# Designing a minibinder against a DUF4258 protein

The surface this binder covers is a patch of strands, bordered by loops and a helix, on a bacterial DUF4258 domain-containing protein. Hydrophobic and aromatic side chains line the strands, and charged ones lie around the rim. The 79-residue minibinder meets this patch with its N-terminal loop and its first and third helices.

Target sequence: MAILKLKSNSTIKFSSHAIQRMFERGFKKESVVKAVRNGEIIKEYPNDKPYPSYLLLAMANNEILHIVIAYNKIENEVYIVTVYSPDKKIWSDDFRQRRK

Starting binder: QNVYPPGNFSPPMARIALSFLKRFFEENGVDDDEVFSKASELLEEFEKSGDEEVKKELRKIVKGLFDKADRIRQGDEDQ

This is the structural model for those sequences.
């Protein structure tokens, strides 16, 4: 179940928290939408409720981002939960795995 | 331009957020079971009634949990 490629026609909904972080960090909504649609899934959480969620690795404004989404496959809706810049102390050099 | 639409804070979005936050805290060894229990109670009430005061209280708790998650993510835990 490696690939969740978001359809170009999916509805994208932003959490209040995601909007706040985007505003504080200066990320445009359009840039984040593009990042979500082109992002690489690096972790899957199939048991999350009410919908499975995913951690995406993406780029916006020449920055590496982690984007957490939940995806309602039935309605083709994407919920953007949060957006952040991964910390090099916590994540591997390629930002795909947590350091232990 | 700072004209962003208000973010979504509906019962489904709140449930998604709490599920993420609870898992994030667990992955980072942070125990806030009492806060998550309170948030769960408020969410159930919000789902049943749509009460604006319940919504406001829940939103404050969820925001606080996100703020804490941000600090944890940035390695800002002081021992």

Every structure and outcome here comes from computation, with no laboratory measurement behind it. Each variant changes the binder and is compared with the reference, the best design up to that point.

## The helices on the target's strands

What happens when S19E in helix 1 joins F66V, D70V and R73V in helix 3? The variant is predicted to bind far worse, and it finds no reliable position on the target. In the reference, the binder's Phe66 rests on the target's His17 and Val81, Asp70 forms a salt bridge with target Arg21, and Arg73 lies against target Tyr84. Short, uncharged valines probably cannot maintain that face, while the new glutamate may clash electrostatically with the target's nearby Asp48.

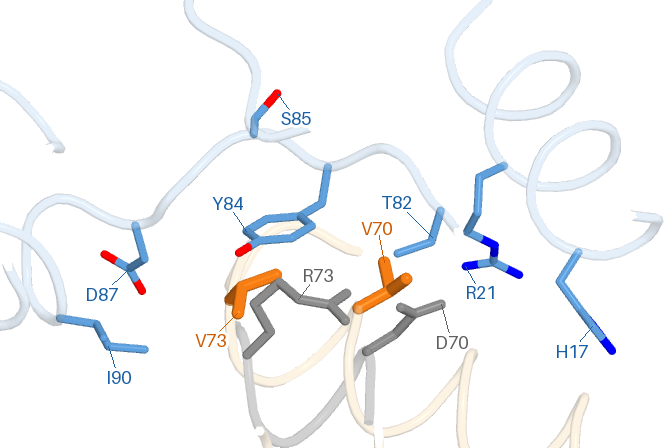
R73V and D70V near target His17, Arg21 and Tyr84, with old side chains in gray, new ones in orange and target residues in blue. The close-ups each come from a single predicted structure, whose polar contacts are dashed; the description keeps to bonds found in a majority of the models.

How do two leucines fare, G7L in the loop and F20L in helix 1? They underperform in silico. The binder's Phe20 covers the target's Val68, Val81 and Thr82, whereas leucine keeps Val81 and otherwise touches Ser53. Leu7 leans on target Ser16 in place of glycine's backbone hydrogen bond, and the binder's Asn8 loses its backbone bond to target Phe14. Either reduced coverage of the strands or a disturbed loop could be responsible.

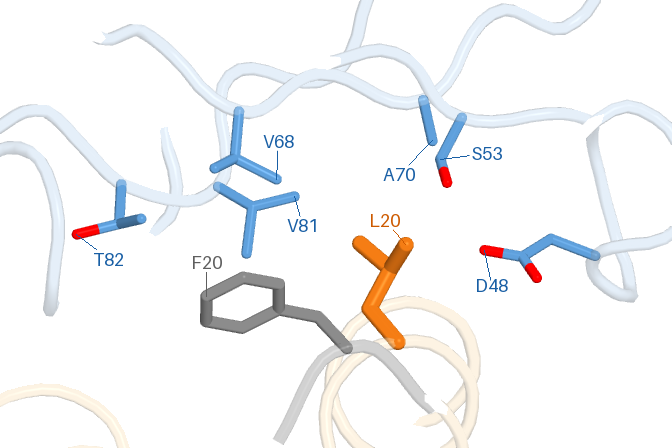
F20L among target Ser53, Val68, Val81 and Thr82.

What about N8F in the loop, P12V in helix 1, and F66L and D70E in helix 3? Together they are predicted to diminish binding. Several contacts appear: the binder's Phe8 meets target Lys13, Val12 meets target Tyr79, and Glu70 pairs with target Arg25 as well as Arg21. But the binder's Leu66 and Phe20 both lose touch with target Val81. Gains around the rim may not make up for exposing that hydrophobic spot.

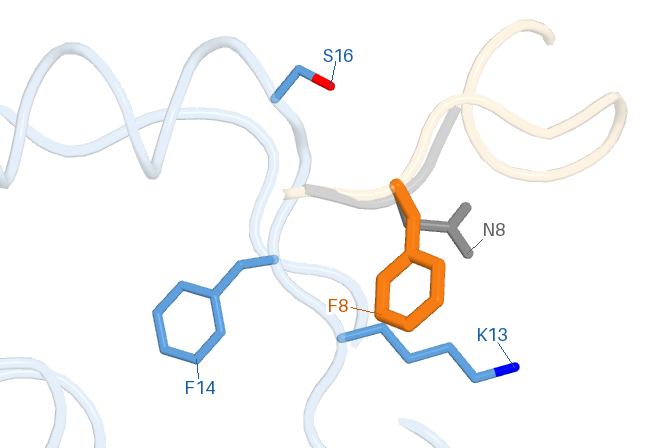
N8F beside target Lys13, Phe14 and Ser16.

## The loop and the flanks of helix 1

Suppose P12V is paired with V3F in the loop: what follows? This variant is predicted to bind better, and it becomes the reference, carrying both changes forward. The binder's Pro12 has no lasting contact, while valine sits against the ring of target Tyr79, a natural partner for a small hydrophobic side chain. Position 3 makes no stable contact with either residue. The valine offers the more visible explanation, but the two changes are not tested separately.

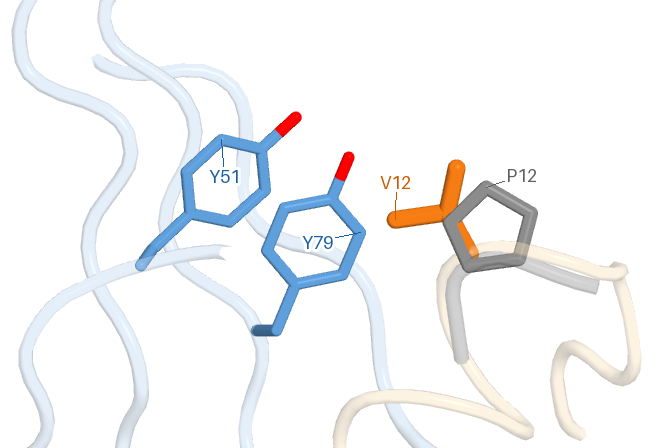
P12V next to target Tyr51 and Tyr79.

What is the effect of R15M, E27N and N28D along helix 1, with F66V? The set is predicted to be strongly deleterious, leaving no dependable model of the complex. In the reference, the binder's Arg15 lies against target Pro50, Asn28 hydrogen-bonds to target Arg98, and Glu27 only grazes target Tyr45. Changing these while shrinking Phe66 may weaken both helices' hold at once.

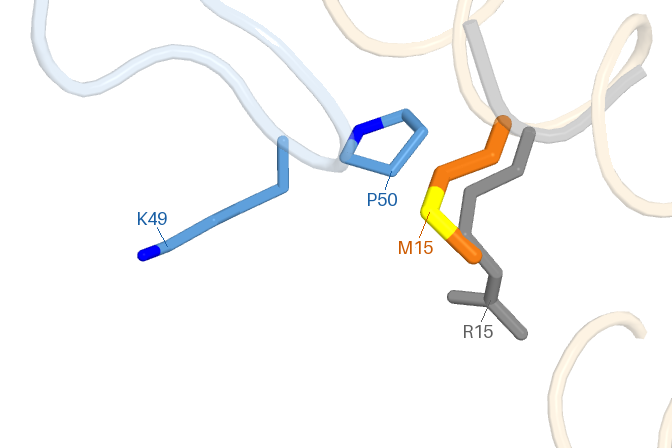
R15M near target Lys49 and Pro50.

Where do N2D and G7S in the loop lead when combined with F66L and R73I? To a variant that underperforms badly in silico. Binder position 2 has no stable contact before or after, and Ser7 gives up glycine's faint touch around target Ser16. The binder's Ile73 still lies on target Tyr84, but Leu66 keeps only target His17, again letting go of Val81. That loss may matter, though the contacts hardly explain so large a drop.

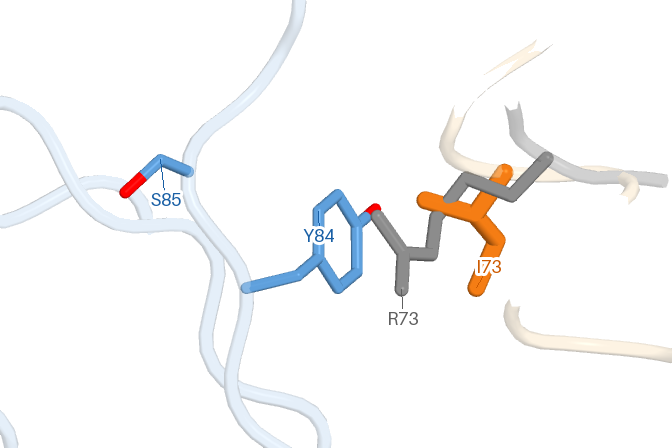
R73I beside target Tyr84 and Ser85.

How does the binder respond to G7D and N8F in the loop, E27K in helix 1 and V54T in helix 3? It is predicted to bind worse. Its Asp7 gains a hydrogen bond to target Ser16 and Phe8 rests on target Lys13, but the backbone bond from position 8 to target Phe14 disappears. Lys27 only brushes target Tyr45, as glutamate does, and position 54 has no stable target contact. Perhaps the loop's backbone fit counts for more than added side-chain contacts.

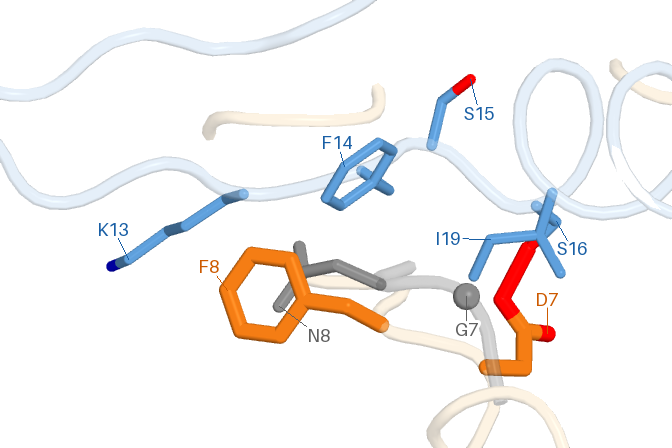
N8F and G7D along target Lys13, Phe14, Ser15 and Ser16.

What comes of Y4F in the loop, R23A in helix 1, and F66R and Q74L in helix 3? The variant falls far short of the reference in silico, with no trustworthy binding arrangement. Alanine cannot supply the binder Arg23's salt bridge to target Asp48 or its packing on Tyr45, and Arg66 brings charge to the spot beside target Val81. Phe4 also lacks the hydroxyl of the binder's Tyr4, which hydrogen-bonds to the backbone of target Phe27. Any of these could contribute; the binder's Gln74 has little contact to lose.

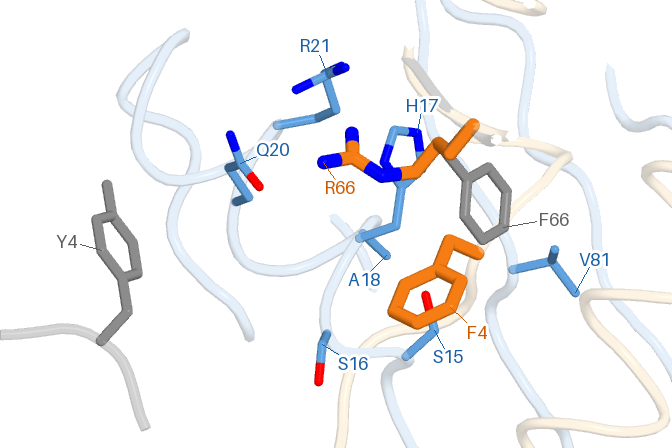
Y4F and F66R, with the variant laid onto the earlier design's pose, shown with target Ser16, His17, Arg21 and Val81.

## The middle of helix 1 and its neighbours in helix 3

What if I16F in helix 1 comes with P6G and G7R in the loop and F66K? Binding is predicted to diminish sharply, and the binder cannot be placed with confidence. Its Ile16 normally nestles among the target's Pro50, Tyr51, Ala70 and Tyr79, a pocket that may be too tight for a phenyl ring. Lys66 swaps an aromatic surface for a charge. The two loop positions touch the target little or not at all, though changing them could alter the loop's shape.

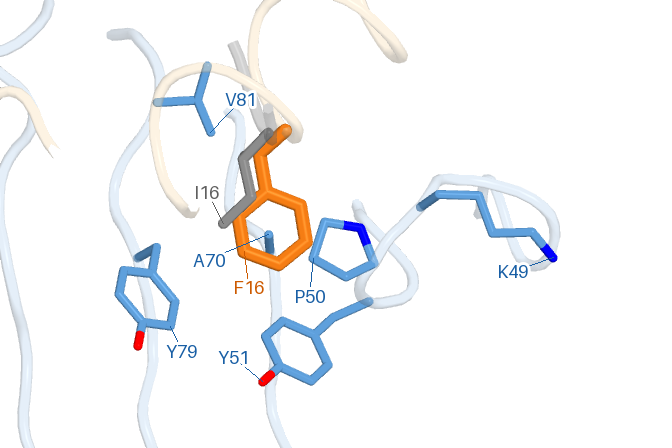
I16F among target Pro50, Tyr51, Ala70 and Tyr79.

How does a variant with G7A, F20H, F66S and R73I compare? It underperforms in silico. The binder's His20 keeps target Val68 and Val81 but loses Thr82, and Ser66 reaches target His17 without Val81. Meanwhile the binder's Ala7 touches target Ser16, Ile73 stays on target Tyr84, and Asp70 gains a hydrogen bond to target His17. Two smaller, more polar side chains probably cover the hydrophobic strands less well than the phenylalanines do.

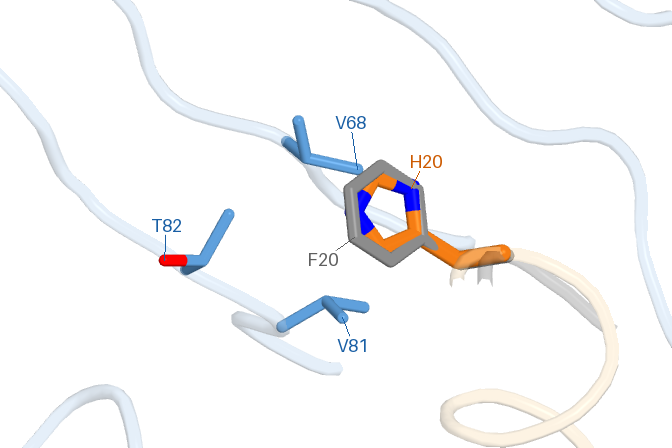
F20H over target Val68, Val81 and Thr82.

What do N28D and F66W do together? They are predicted to be deleterious. The binder's Asp28 turns a hydrogen bond with target Arg98 into a salt bridge, and Trp66 extends over target Thr82 while keeping His17 and Val81. In exchange, the binder's Phe20 loses target Thr82 and Asp67 loses its salt bridge to target Arg21. These trades do not clearly explain the outcome or show which change is responsible.

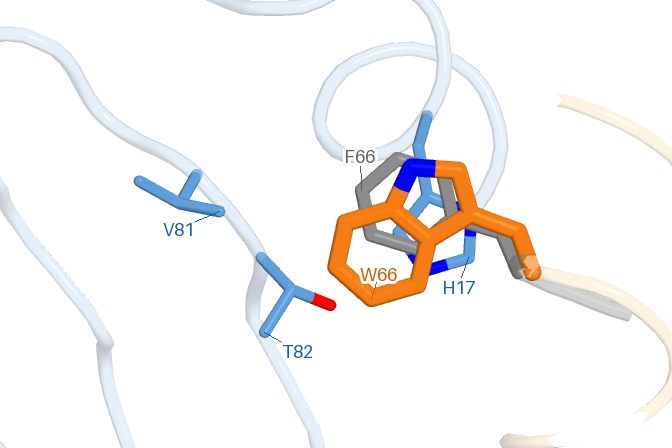
F66W against target His17, Val81 and Thr82.

What results from rearranging the charges with R15V, R23E and E27R in helix 1, plus R73K? A variant predicted to bind much worse, with no reliable docked structure. The binder's Arg23 pairs with target Asp48, so a glutamate there would be expected to repel its former partner. Arg27, a helical turn away, apparently cannot make up for this set of losses, which may include the binder's packing from Arg15 onto target Pro50 and from Arg73 onto target Tyr84.

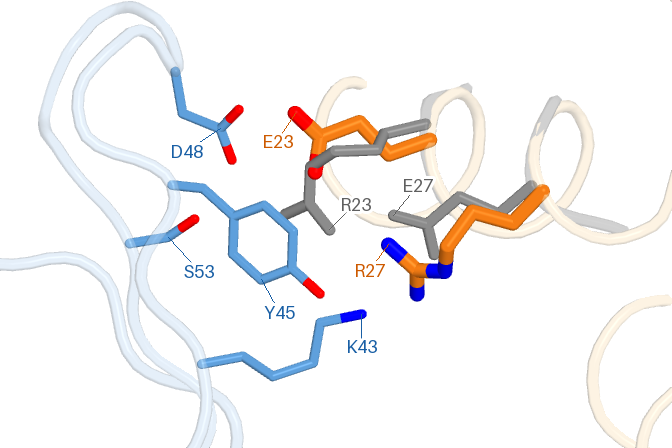
R23E and E27R, with the variant laid onto the earlier design's pose, near target Lys43, Tyr45, Asp48 and Ser53.

And how do Q1R and F9Y in the loop fare alongside I16M and F66I? They too underperform severely in silico, and the binder's position is uncertain. Its Gln1 and Phe9 merely skim the target, so the helix changes are the likelier cause. Flexible methionine may fit the pocket by target Tyr51 and Tyr79 less snugly than branched isoleucine, and Ile66 offers no ring to target His17 and Val81.

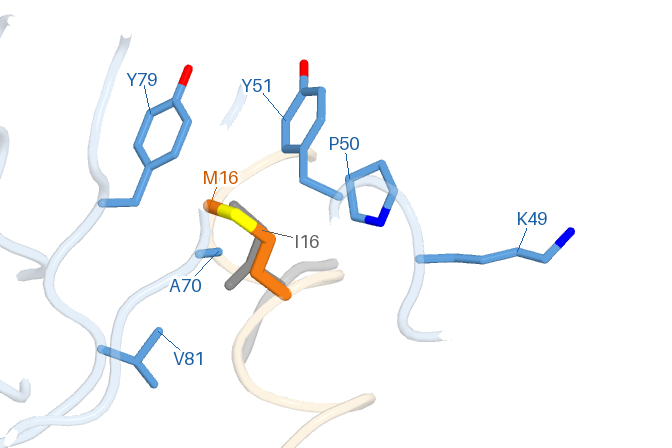
I16M among target Pro50, Tyr51, Ala70 and Tyr79.

## Around the target's His17 and Val81

What happens when F66W is accompanied by A17S in helix 1 and R73I and Q74S in helix 3? The combination is predicted to boost binding, and all four changes enter the reference. The binder's Trp66 again spans target His17, Val81 and Thr82, with the same losses at binder Phe20 and Asp67. This time the binder's Asp70 gains a hydrogen bond to target His17. Ser17 lightly touches target Ser15 and Val81, where alanine has no stable contact; Ile73 stays on target Tyr84, and Ser74, like glutamine, grazes target Asp87. Since tryptophan also appears in a losing variant, its companions evidently matter.

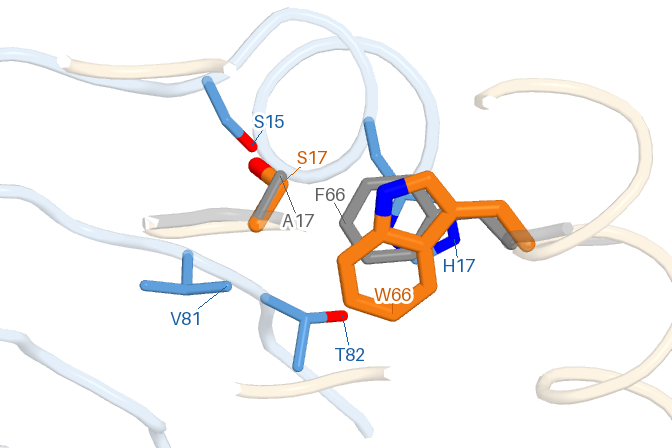
F66W and A17S near target Ser15, His17, Val81 and Thr82.

How does this reference take G7S together with I61L, W66L and D70E in helix 3? The variant is predicted to bind far worse. The binder's Leu66 retains target His17 but abandons Val81 and Thr82. Ser7 loses glycine's backbone bond to target Ser16, and the binder's Arg23 no longer bonds to target Ser53. Glu70 preserves the links to target His17 and Arg21, and position 61 has no stable target contact, so suspicion falls mainly on positions 66 and 7.

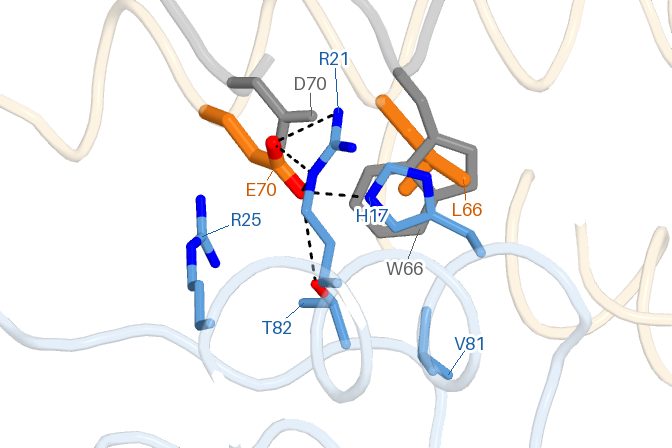
D70E and W66L beside target His17, Arg21, Val81 and Thr82.

What about S17G and E27V, both in helix 1? The pair is predicted to be deleterious. The binder's Gly17 loses serine's light touch on target Ser15, and Val27 loses glutamate's on target Tyr45. Farther away, the binder's Gly7 drops its backbone bond to target Ser16. Glycine tends to destabilize helices, so a looser helix 1 is one possible explanation.

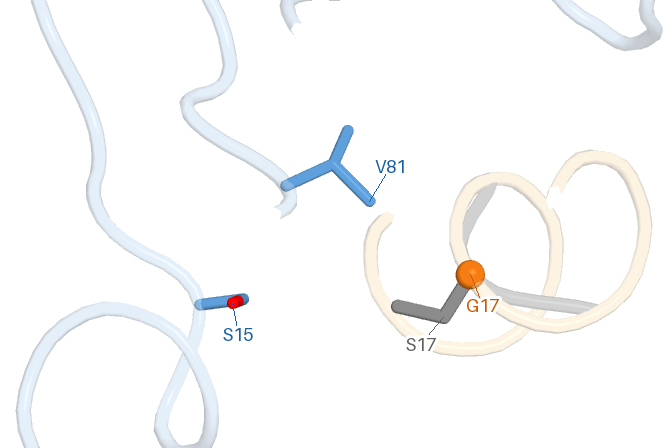
S17G beside target Ser15 and Val81.

## What the target asks of a binder

The best design carries V3F, P12V, A17S, F66W, R73I and Q74S. It is predicted to bind far better than the starting binder, with a confidently modelled interface.

Final binder: QNFYPPGNFSPVMARISLSFLKRFFEENGVDDDEVFSKASELLEEFEKSGDEEVKKELRKIVKGLWDKADRIISGDEDQ

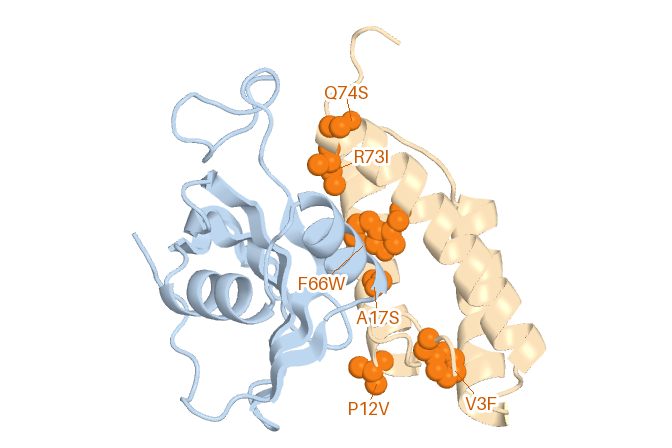
The whole final complex, with the target in pale blue, the binder in pale orange and side chains that differ from the start as orange spheres.

Because changes always come in groups, preferences at single positions remain inferences. The predictions favor a hydrophobic centre: binder Ile16 in the pocket of target Pro50, Tyr51, Ala70 and Tyr79, binder Val12 and Met13 against that same Tyr79, and binder Phe20 on target Val68 and Val81. Binder position 66 appears to need a large aromatic ring spanning target His17 and Val81, while position 73 can meet target Tyr84 with isoleucine or arginine.

Around that centre, they favor matched polar partners: binder Arg23 for target Asp48, an acid at binder position 70 for target Arg21, and binder Asn28 for target Arg98. Binder Arg15 lies along target Pro50, and the loop's Gly7 and Asn8 bond through their backbones near target Phe14 and Ser16.

The predictions argue against replacing the binder's Gly7, Ile16, Phe20 or Arg23, against a non-aromatic residue at position 66, and against adding contacts at the rim while uncovering the target's Val81.